Binder edits against ferrous iron transport protein A

The target is ferrous iron transport protein A from Bacillota: MEGAKMPLRMAPLGEEVEIRRLAADEKVKRHLENLGLAVGQRVTVLSAEGGAVILRVKDGRMALDRQMSAGIFI

The starting antibody Fv, with its heavy (HC) and light (LC) chains each numbered sequentially, is: VH: EVQLVQSGAEVKKPGESLKISCKGSGYTFTNFFIGWVRQMPGKGLEWMGMINTKYSKTYYSEKFKVQVTISADKSISTAYLQWSSLKASDTAMYYCARLSETSVFAFAYWGQGTLVTVSS VL: DIVMTQTPLSLSVTPGQPASISCRSSQSLPPEISQLLTHWYLQKPGQSPQLLIYEASNRASGVPDRFSGSGSGTDFTLKISRVEAEDVGVYYCMQFAYTTFTFGQGTKVEIK

Predicted complex (target, then binder):
């Protein structure tokens, strides 16, 4: 895949993107993966206001605060 | 071979407008952000802002967000930096830069610079 | 915007001797994130800047192994194990924060 990696919060809204890197310690990384946010997973950012990110992942929606989203790169 | 070629040096007077360019070649232009960096004479590097060339989304340093406009024309693989009203303090070298393919937000490719001189 | 503070601002080094440049960020990030977002550039006299170290510790293509980077959190270091004449120039750290970047002030390295 070509193109530079960027923070999840900078994704174009409403467009499906792929998670390309998780930058977190192993416990946080496993937690993100259990939420469905593993490298290779496709997600859609619905909102990215104030550093909080609202995502669509498969059939569900979830909210990530600024700290949780900061280690996710697309 | 990735290249960023900038427009030539400019000599302007205060109050005039200016648009300088950065043409990317050797890669798919819309796959990478282009950033702009200022270097005042004898001073260090200052990051001004960048543009997501695919969606034309811009991100500015607080210092520069009301002073300049960053844009791109993807049909000719070119990014722009422009002023509506130049000041003498805008005298500087301006570089464009492209992000790396493999790292997060490292500027791996740089233009040759455009010297802008603003004097009365 | 964050502040990146480099020390020293100037170095005069005898050829073959080591050099060390420090960079401190005004933001505190987890190590995994801070390392990923911190980079070093070299601007040789009369040239455009060039990427030297990316993600705190990885040498960019063509960069000699006498250059090394380290650090995490708020404190980052660039080391040159043996300075050569071609290493003269101004070294800058840079860190990404939220949606913007900030350069350090630069460290001028000269041969004495």
């Amino acid at each position: 895949m070509e193109g530079a990696k960027m923070p999840l919060r900078m994704a174009p809204l409403g467009e499906e993107v792929e998670i390309r890197r998780l930058a977190a310690d192993e416990k946080v990384k496993r937690h993100l993966e259990n939420l469905g946010l593993a490298v290779g997973q496709r997600v859609t950012v619905l909102s990215a206001e104030g550093g909080a990110v609202i995502l669509r992942v498969k059939d569900g929606r979830m909210a990530l605060d600024r700290q949780m989203s900061a280690g996710i790169f697309i | 071979e990735v290249q960023l070629v900038q427009s030539g040096a400019e000599v302007k007077k205060p109050g005039e407008s200016l648009k300088i360019s950065c043409k990317g070649s050797g890669y798919t232009f819309t796959n990478f952000f282009i950033g702009w960096v200022r270097q005042m004479p004898g001073k260090g590097l200052e990051w001004m802002g960048m543009i997501n060339t695919k969606y034309s989304k811009t991100y500015y340093s607080e210092k520069f967000k009301v002073q300049v406009t960053i844009s791109a024309d993807k049909s000719i693989s070119t990014a722009y930096l422009q002023w509506s009203s130049l000041k003498a303090s805008d005298t500087a070298m301006y570089y464009c830069a492209r992000l790396s393919e493999t790292s997060v937000f490292a500027f791996a490719y740089w233009g040759q610079g455009t010297l802008v001189t603003v004097s009365s | 915007d964050i502040v990146m503070t480099q020390t020293p601002l100037s170095l005069s080094v005898t050829p073959g001797q080591p050099a060390s440049i420090s960079c401190r960020s005004s933001q505190s990030l987890p190590p995994e994130i801070s390392q990923l977002l911190t980079h070093w550039y070299l601007q040789k006299p009369g040239q455009s800047p060039q990427l030297l170290i990316y993600e705190a510790s990885n040498r960019a293509s063509g960069v000699p192994d006498r250059f090394s980077g380290s650090g995490s959190g708020t404190d980052f270091t660039l080391k040159i194990s043996r300075v050569e004449a071609e290493d003269v120039g101004v070294y800058y750290c840079m860190q990404f924060a939220y949606t913007t970047f900030t350069f350090g002030q630069g460290t001028k390295v000269e041969i004495k």

All structures and binding outcomes here are computed, and none has been checked by experiment.

Trial 1 is HC Y59L in CDR-H2, where the tyrosine rests against target Met10. The variant's affinity is estimated to be far lower than that of the starting design, which remains the parent (the best design so far). No reliable pose emerges, but leucine may be a poor substitute for a broad ring against methionine.

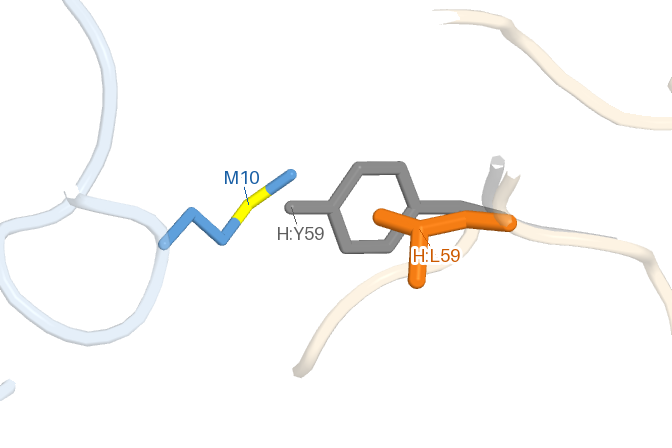
HC Y59L overlaid on the parent's pose near target Met10, with the old side chain gray, the new one orange and the target's residues blue. Dashes in these pictures mark polar contacts in a single prediction; the text counts only contacts that most of the models share.

Trial 2 is LC I33L in CDR-L1, where the isoleucine touches target Ala23, Ala70 and Gly71. According to the prediction, the binder holds the target better, so the edit is kept. Leucine retains those contacts and adds target Phe73, probably because branching farther from the backbone suits this hydrophobic patch. Next door, LC Glu32 trades contact with target Asp25 for a salt bridge to Lys29.

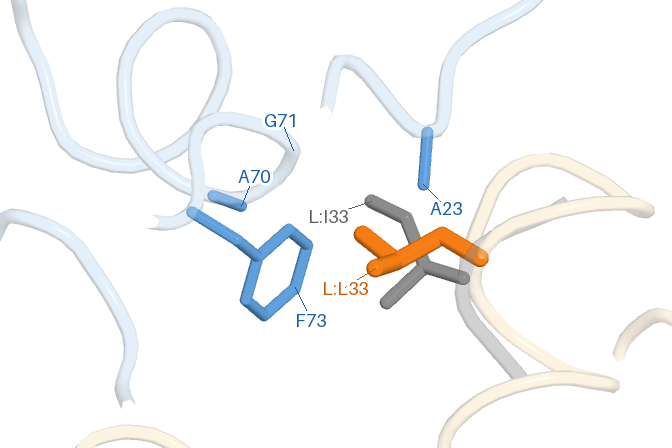
LC I33L with target Ala23, Ala70, Gly71 and Phe73.

Trial 3, HC N31E, changes a CDR-H1 asparagine that has no consistent target contact in the parent. Carrying it, the binder is expected to bind much like the parent, which stays. Glutamate finds no lasting partner either, which may explain the indifference.

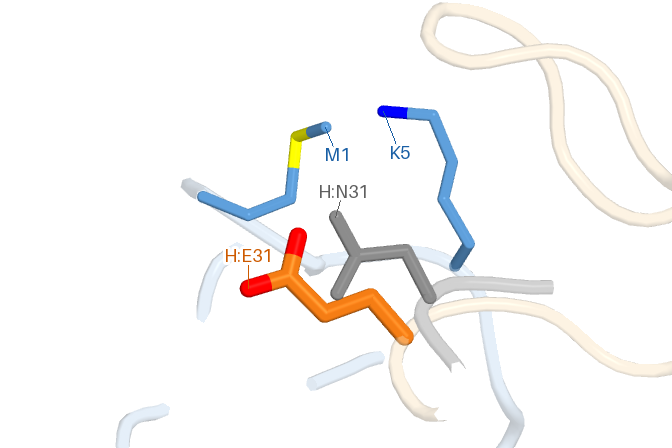
HC N31E with target Met1 and Lys5.

Trial 4 is LC T99N in CDR-L3, where the threonine lies against target Met10. Affinity is estimated to be lower than the parent's, and the edit is dropped. The variant cannot be placed with confidence, though the more polar asparagine plausibly offers methionine less than threonine's methyl group does.

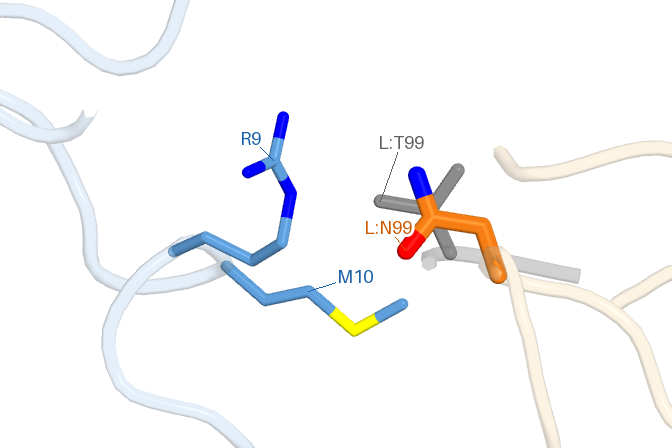
LC T99N with target Arg9 and Met10.

Trial 5 combines HC Y59S and HC V104L. The tyrosine touches target Met10, and the CDR-H3 valine touches target Lys5. The prediction makes the pair much worse at holding the target, and neither edit is kept. There is no dependable pose to inspect. Losing the ring would fit trial 1, but the effect of V104L cannot be separated out.

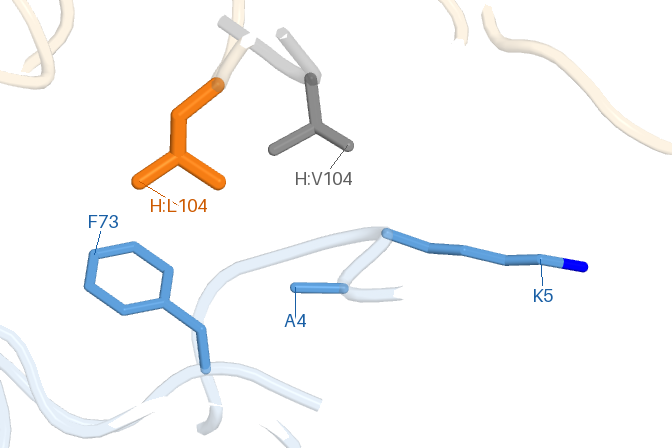
HC V104L overlaid on the parent's pose, with target Ala4, Lys5 and Phe73.

Trial 6 is LC Y98D in CDR-L3. The tyrosine touches target Arg9, Gly51 and Arg66, hydrogen-bonds to the Gly51 backbone, and uses its own backbone to bond with Arg9. With this edit, the binder is predicted to bind better and becomes the parent. Aspartate keeps the backbone bond to Arg9 and forms salt bridges with Arg9 and Arg66, so charge complementarity is the likely gain. Elsewhere, HC Asn31, Phe32 and Leu99 engage the target's Gly3 and Ala4 stretch, while LC Glu32 loses its salt bridge and LC Thr99 leaves target Met10.

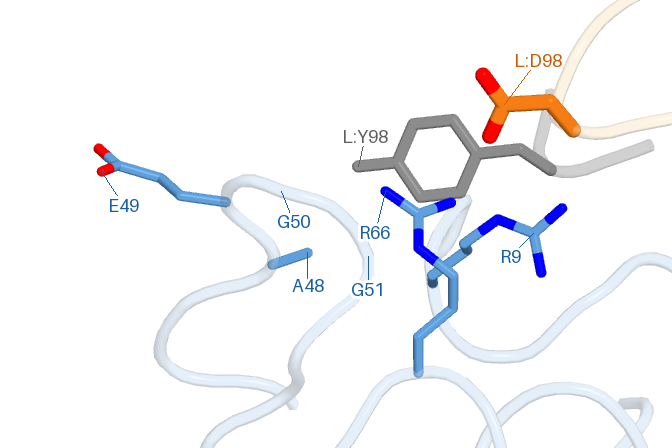
LC Y98D with target Arg9, Arg66 and the stretch from Ala48 to Gly51.

Trial 7, LC D98S, replaces the aspartate that pairs with target Arg9 and Arg66. Estimated affinity falls below the parent's, so aspartate stays. Serine only grazes target Met10 and Arg66, and the salt bridges disappear. This suggests that being small and polar is not enough here without the charge.

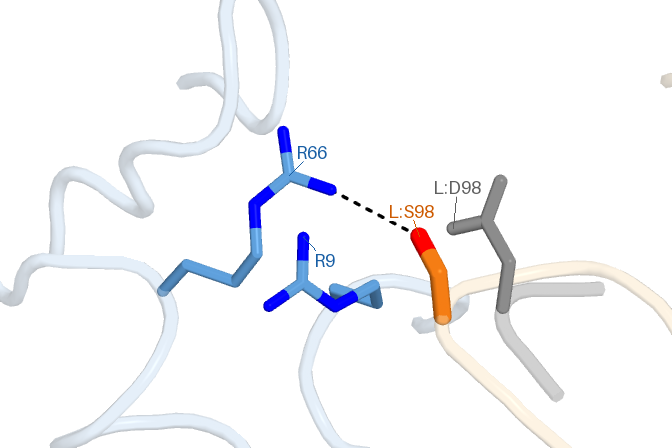
LC D98S with target Arg9 and Arg66.

Trial 8 is HC F33M in CDR-H1, where the ring sits against target Met6 and Met10. According to the prediction, the binder's hold weakens, and the edit is set aside. The new methionine reaches Met10 but not Met6, and HC Asn31 loses its backbone hydrogen bond to target Ala4. Either loss could contribute.

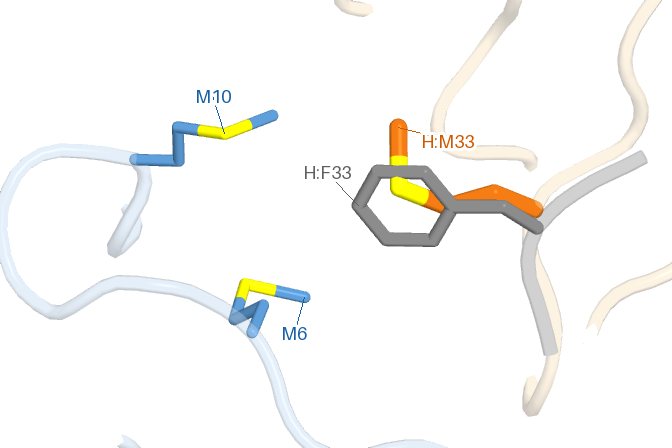
HC F33M with target Met6 and Met10.

Trial 9 pairs HC F33P with LC D98E, changing the ring on target Met6 and Met10 and the acid on target Arg9 and Arg66. Carrying both, the binder is modelled as binding better, and both go forward. Proline keeps the Met6 contact, while glutamate keeps the salt bridge to Arg66. These reduced contacts do not explain the gain, and neither edit can be credited alone.

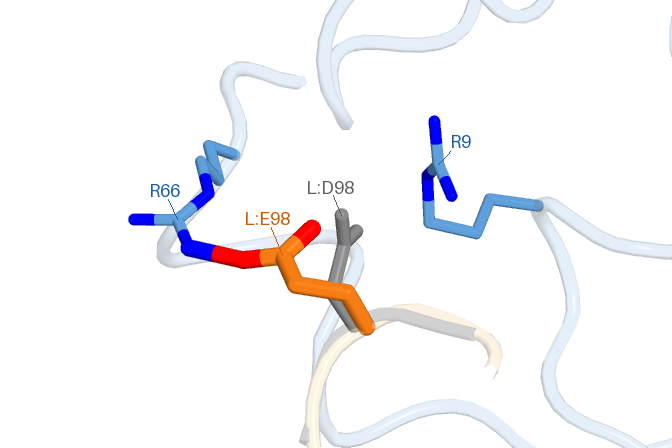
LC D98E with target Arg9 and Arg66.

Trial 10 is HC S100R in CDR-H3, where the serine just brushes target Ala4. The variant's affinity is estimated to be far below the parent's, so serine stays. Arginine makes no stable target contact, HC Asn31 loses target Gly3, and LC Glu32 shifts from target Ala24 and Asp25 to Lys29. A bulky, charged residue here may disturb the loop and change how the binder sits.

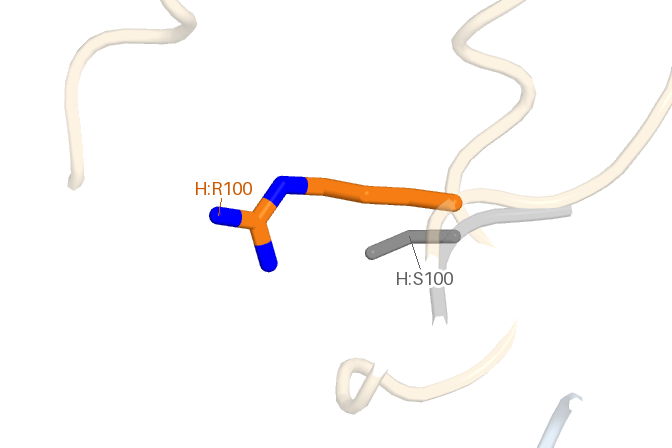
HC S100R, with no target residue near enough to draw.

Trial 11 is HC F32Q in CDR-H1, where the ring covers target Gly3 and Ala4. The prediction has the binder holding the target much less well, and the parent stands. Glutamine still touches those residues and even hydrogen-bonds to the Ala4 backbone, though HC Asn31 loses Gly3. The contacts hardly explain so large a drop. Perhaps taking the amide out of water costs more than its new bond repays.

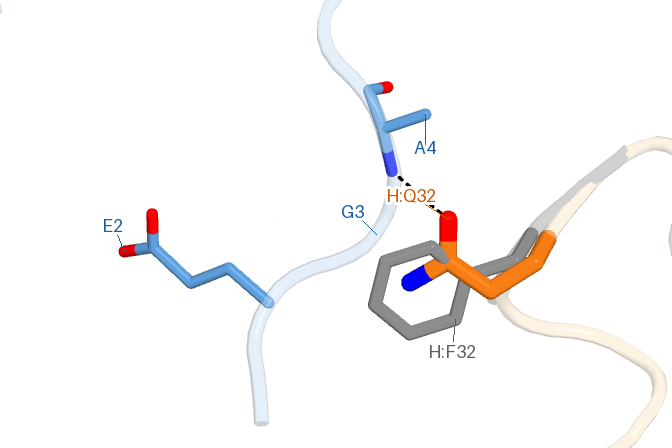
HC F32Q with target Glu2, Gly3 and Ala4.

Trial 12, HC S100G, returns to the serine that skims target Ala4. With glycine, the binder is expected to bind about as well as the parent, and the edit is not adopted. The marginal contact persists, and the HC Glu101 backbone gains a hydrogen bond to target Lys5. Together with trial 10, this suggests that small size matters more than the hydroxyl.

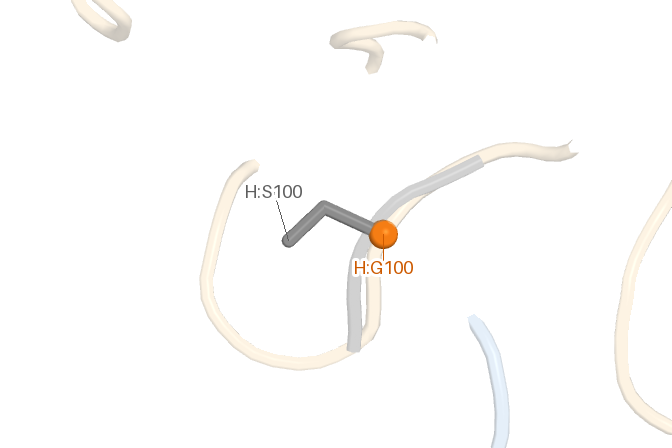
HC S100G, with no target residue within drawing range.

Trial 13 is LC E98R, at the glutamate that forms a salt bridge with target Arg66. Affinity is estimated to be lower than the parent's, so glutamate is retained. The new arginine puts a positive charge near Arg66, and the likely repulsion fits this position's preference for acids.

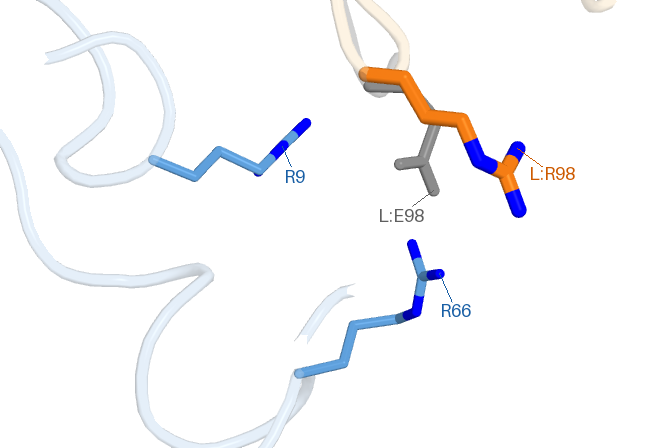
LC E98R with target Arg9 and Arg66.

Trial 14, HC P33V, replaces the proline lying against target Met6. According to the prediction, it leaves the binder far worse at holding the target, and it is discarded. Valine has no persistent contact, and HC Asn31 loses its hold on target Gly3 and Ala4. Since valine and proline are similar in size, loop shape and access to Met6 seem likelier causes than bulk.

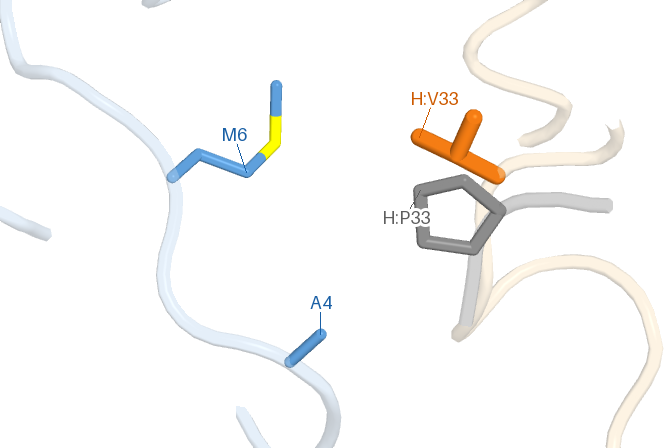
HC P33V with target Ala4 and Met6.

Trial 15 is HC F105M in CDR-H3, where the ring contacts target Met6, Pro7 and Met10. Carrying it, the binder is predicted to bind better and becomes the parent. Methionine keeps Met6 and Pro7 but gives up Met10, and the HC Glu101 backbone gains a hydrogen bond to target Lys5. A flexible hydrophobic side chain may let the loop settle more comfortably.

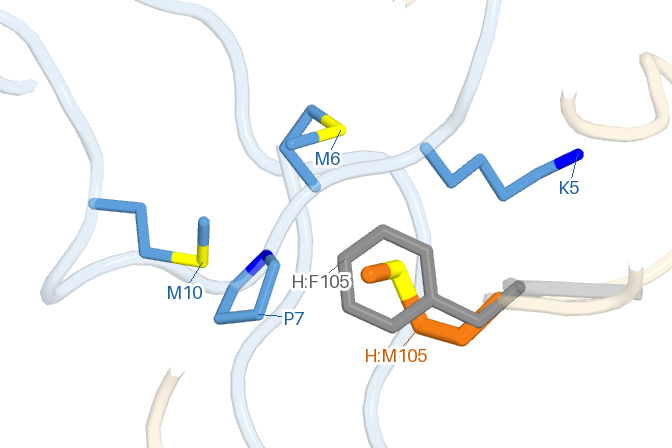
HC F105M with target Lys5, Met6, Pro7 and Met10.

Trial 16 is HC T58K, at a CDR-H2 threonine with no regular target contact. Estimated affinity is close to the parent's, and threonine stays. Lysine does not engage the target either, so the added charge probably has little to act on.

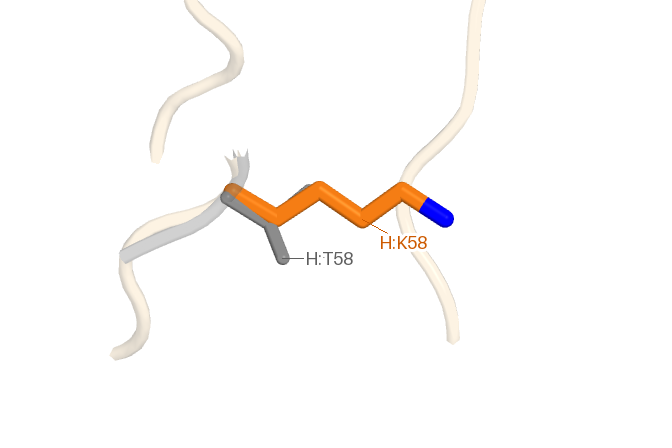
HC T58K, with no target residue close enough to show.

Trial 17 combines HC P33F with HC N52D. The proline rests on target Met6, which the CDR-H2 asparagine only grazes. The pair is predicted to weaken the binder's hold, and neither edit is kept. Phenylalanine reaches target Met6 and Met10, aspartate has no steady partner, and the backbone bonds from HC Asn31 and Glu101 to target Ala4 and Lys5 vanish. Those losses may outweigh the added packing, but either edit could be responsible.

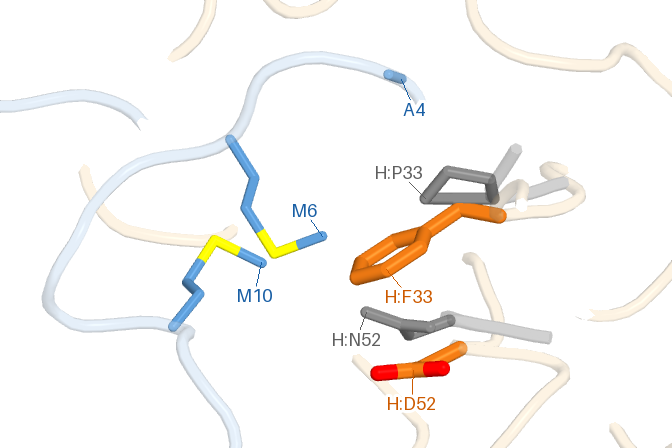
HC P33F and HC N52D with target Ala4, Met6 and Met10.

Trial 18, HC F32A, replaces the ring on target Gly3 and Ala4. With alanine, the binder is computed to bind like the parent, which is retained. Alanine scarcely reaches Ala4. HC Tyr59 gains a hydrogen bond to the target Met10 backbone and HC Glu101 moves from target Lys5 to Gly3, while HC Leu99 loses target Ala4 and LC Glu55 its salt bridge to target Arg21. These shifts may balance out. The ring appears dispensable, so glutamine's polarity or shape is the likelier problem in trial 11.

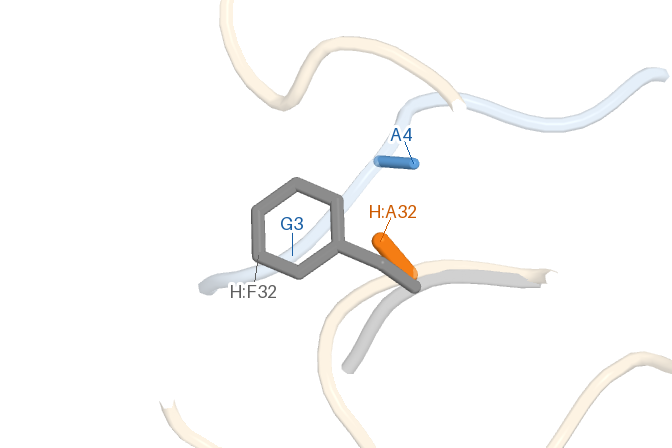
HC F32A with target Gly3 and Ala4.

The best design overall comes from trial 15 and is predicted to bind far better than the start. Relative to the start it carries HC F33P, HC F105M, LC I33L and LC Y98E: VH: EVQLVQSGAEVKKPGESLKISCKGSGYTFTNFPIGWVRQMPGKGLEWMGMINTKYSKTYYSEKFKVQVTISADKSISTAYLQWSSLKASDTAMYYCARLSETSVMAFAYWGQGTLVTVSS VL: DIVMTQTPLSLSVTPGQPASISCRSSQSLPPELSQLLTHWYLQKPGQSPQLLIYEASNRASGVPDRFSGSGSGTDFTLKISRVEAEDVGVYYCMQFAETTFTFGQGTKVEIK

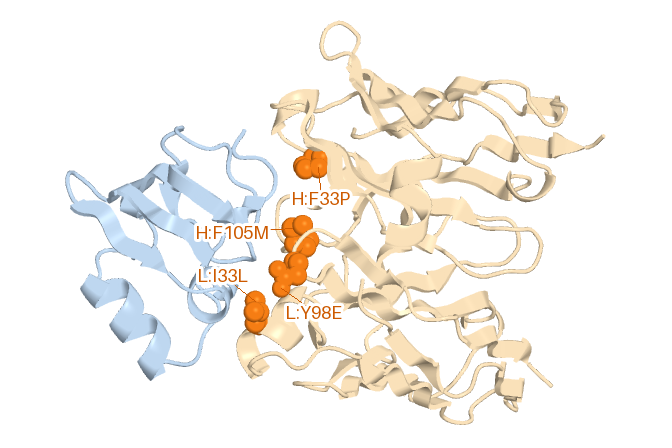
The whole final complex, with the target pale blue, the binder pale orange and the side chains that differ from the start as orange spheres.

For this target, the predictions favor hydrophobic packing along its N-terminal segment: an aromatic ring at HC 59 against Met10, methionine at HC 105 against Met6 and Pro7, and proline at HC 33 against Met6, although that proline arrives together with another edit. They also favor an acid at LC 98, where the final glutamate pairs with target Arg9 and Arg66, and leucine at LC 33 against target Ala70 and Phe73. The final model adds backbone bonds from HC Asn31 and Glu101, along with contacts that no edit tests directly: HC Tyr55 with target Pro12 and Glu15, LC Leu36 and Leu37 with target Phe73, and LC Glu55 with target Arg21.

The predictions prefer a small residue to arginine at HC 100, and phenylalanine or alanine to glutamine at HC 32. They argue against leucine at HC 59, valine or methionine at HC 33, asparagine at LC 99, and removing or reversing the negative charge at LC 98.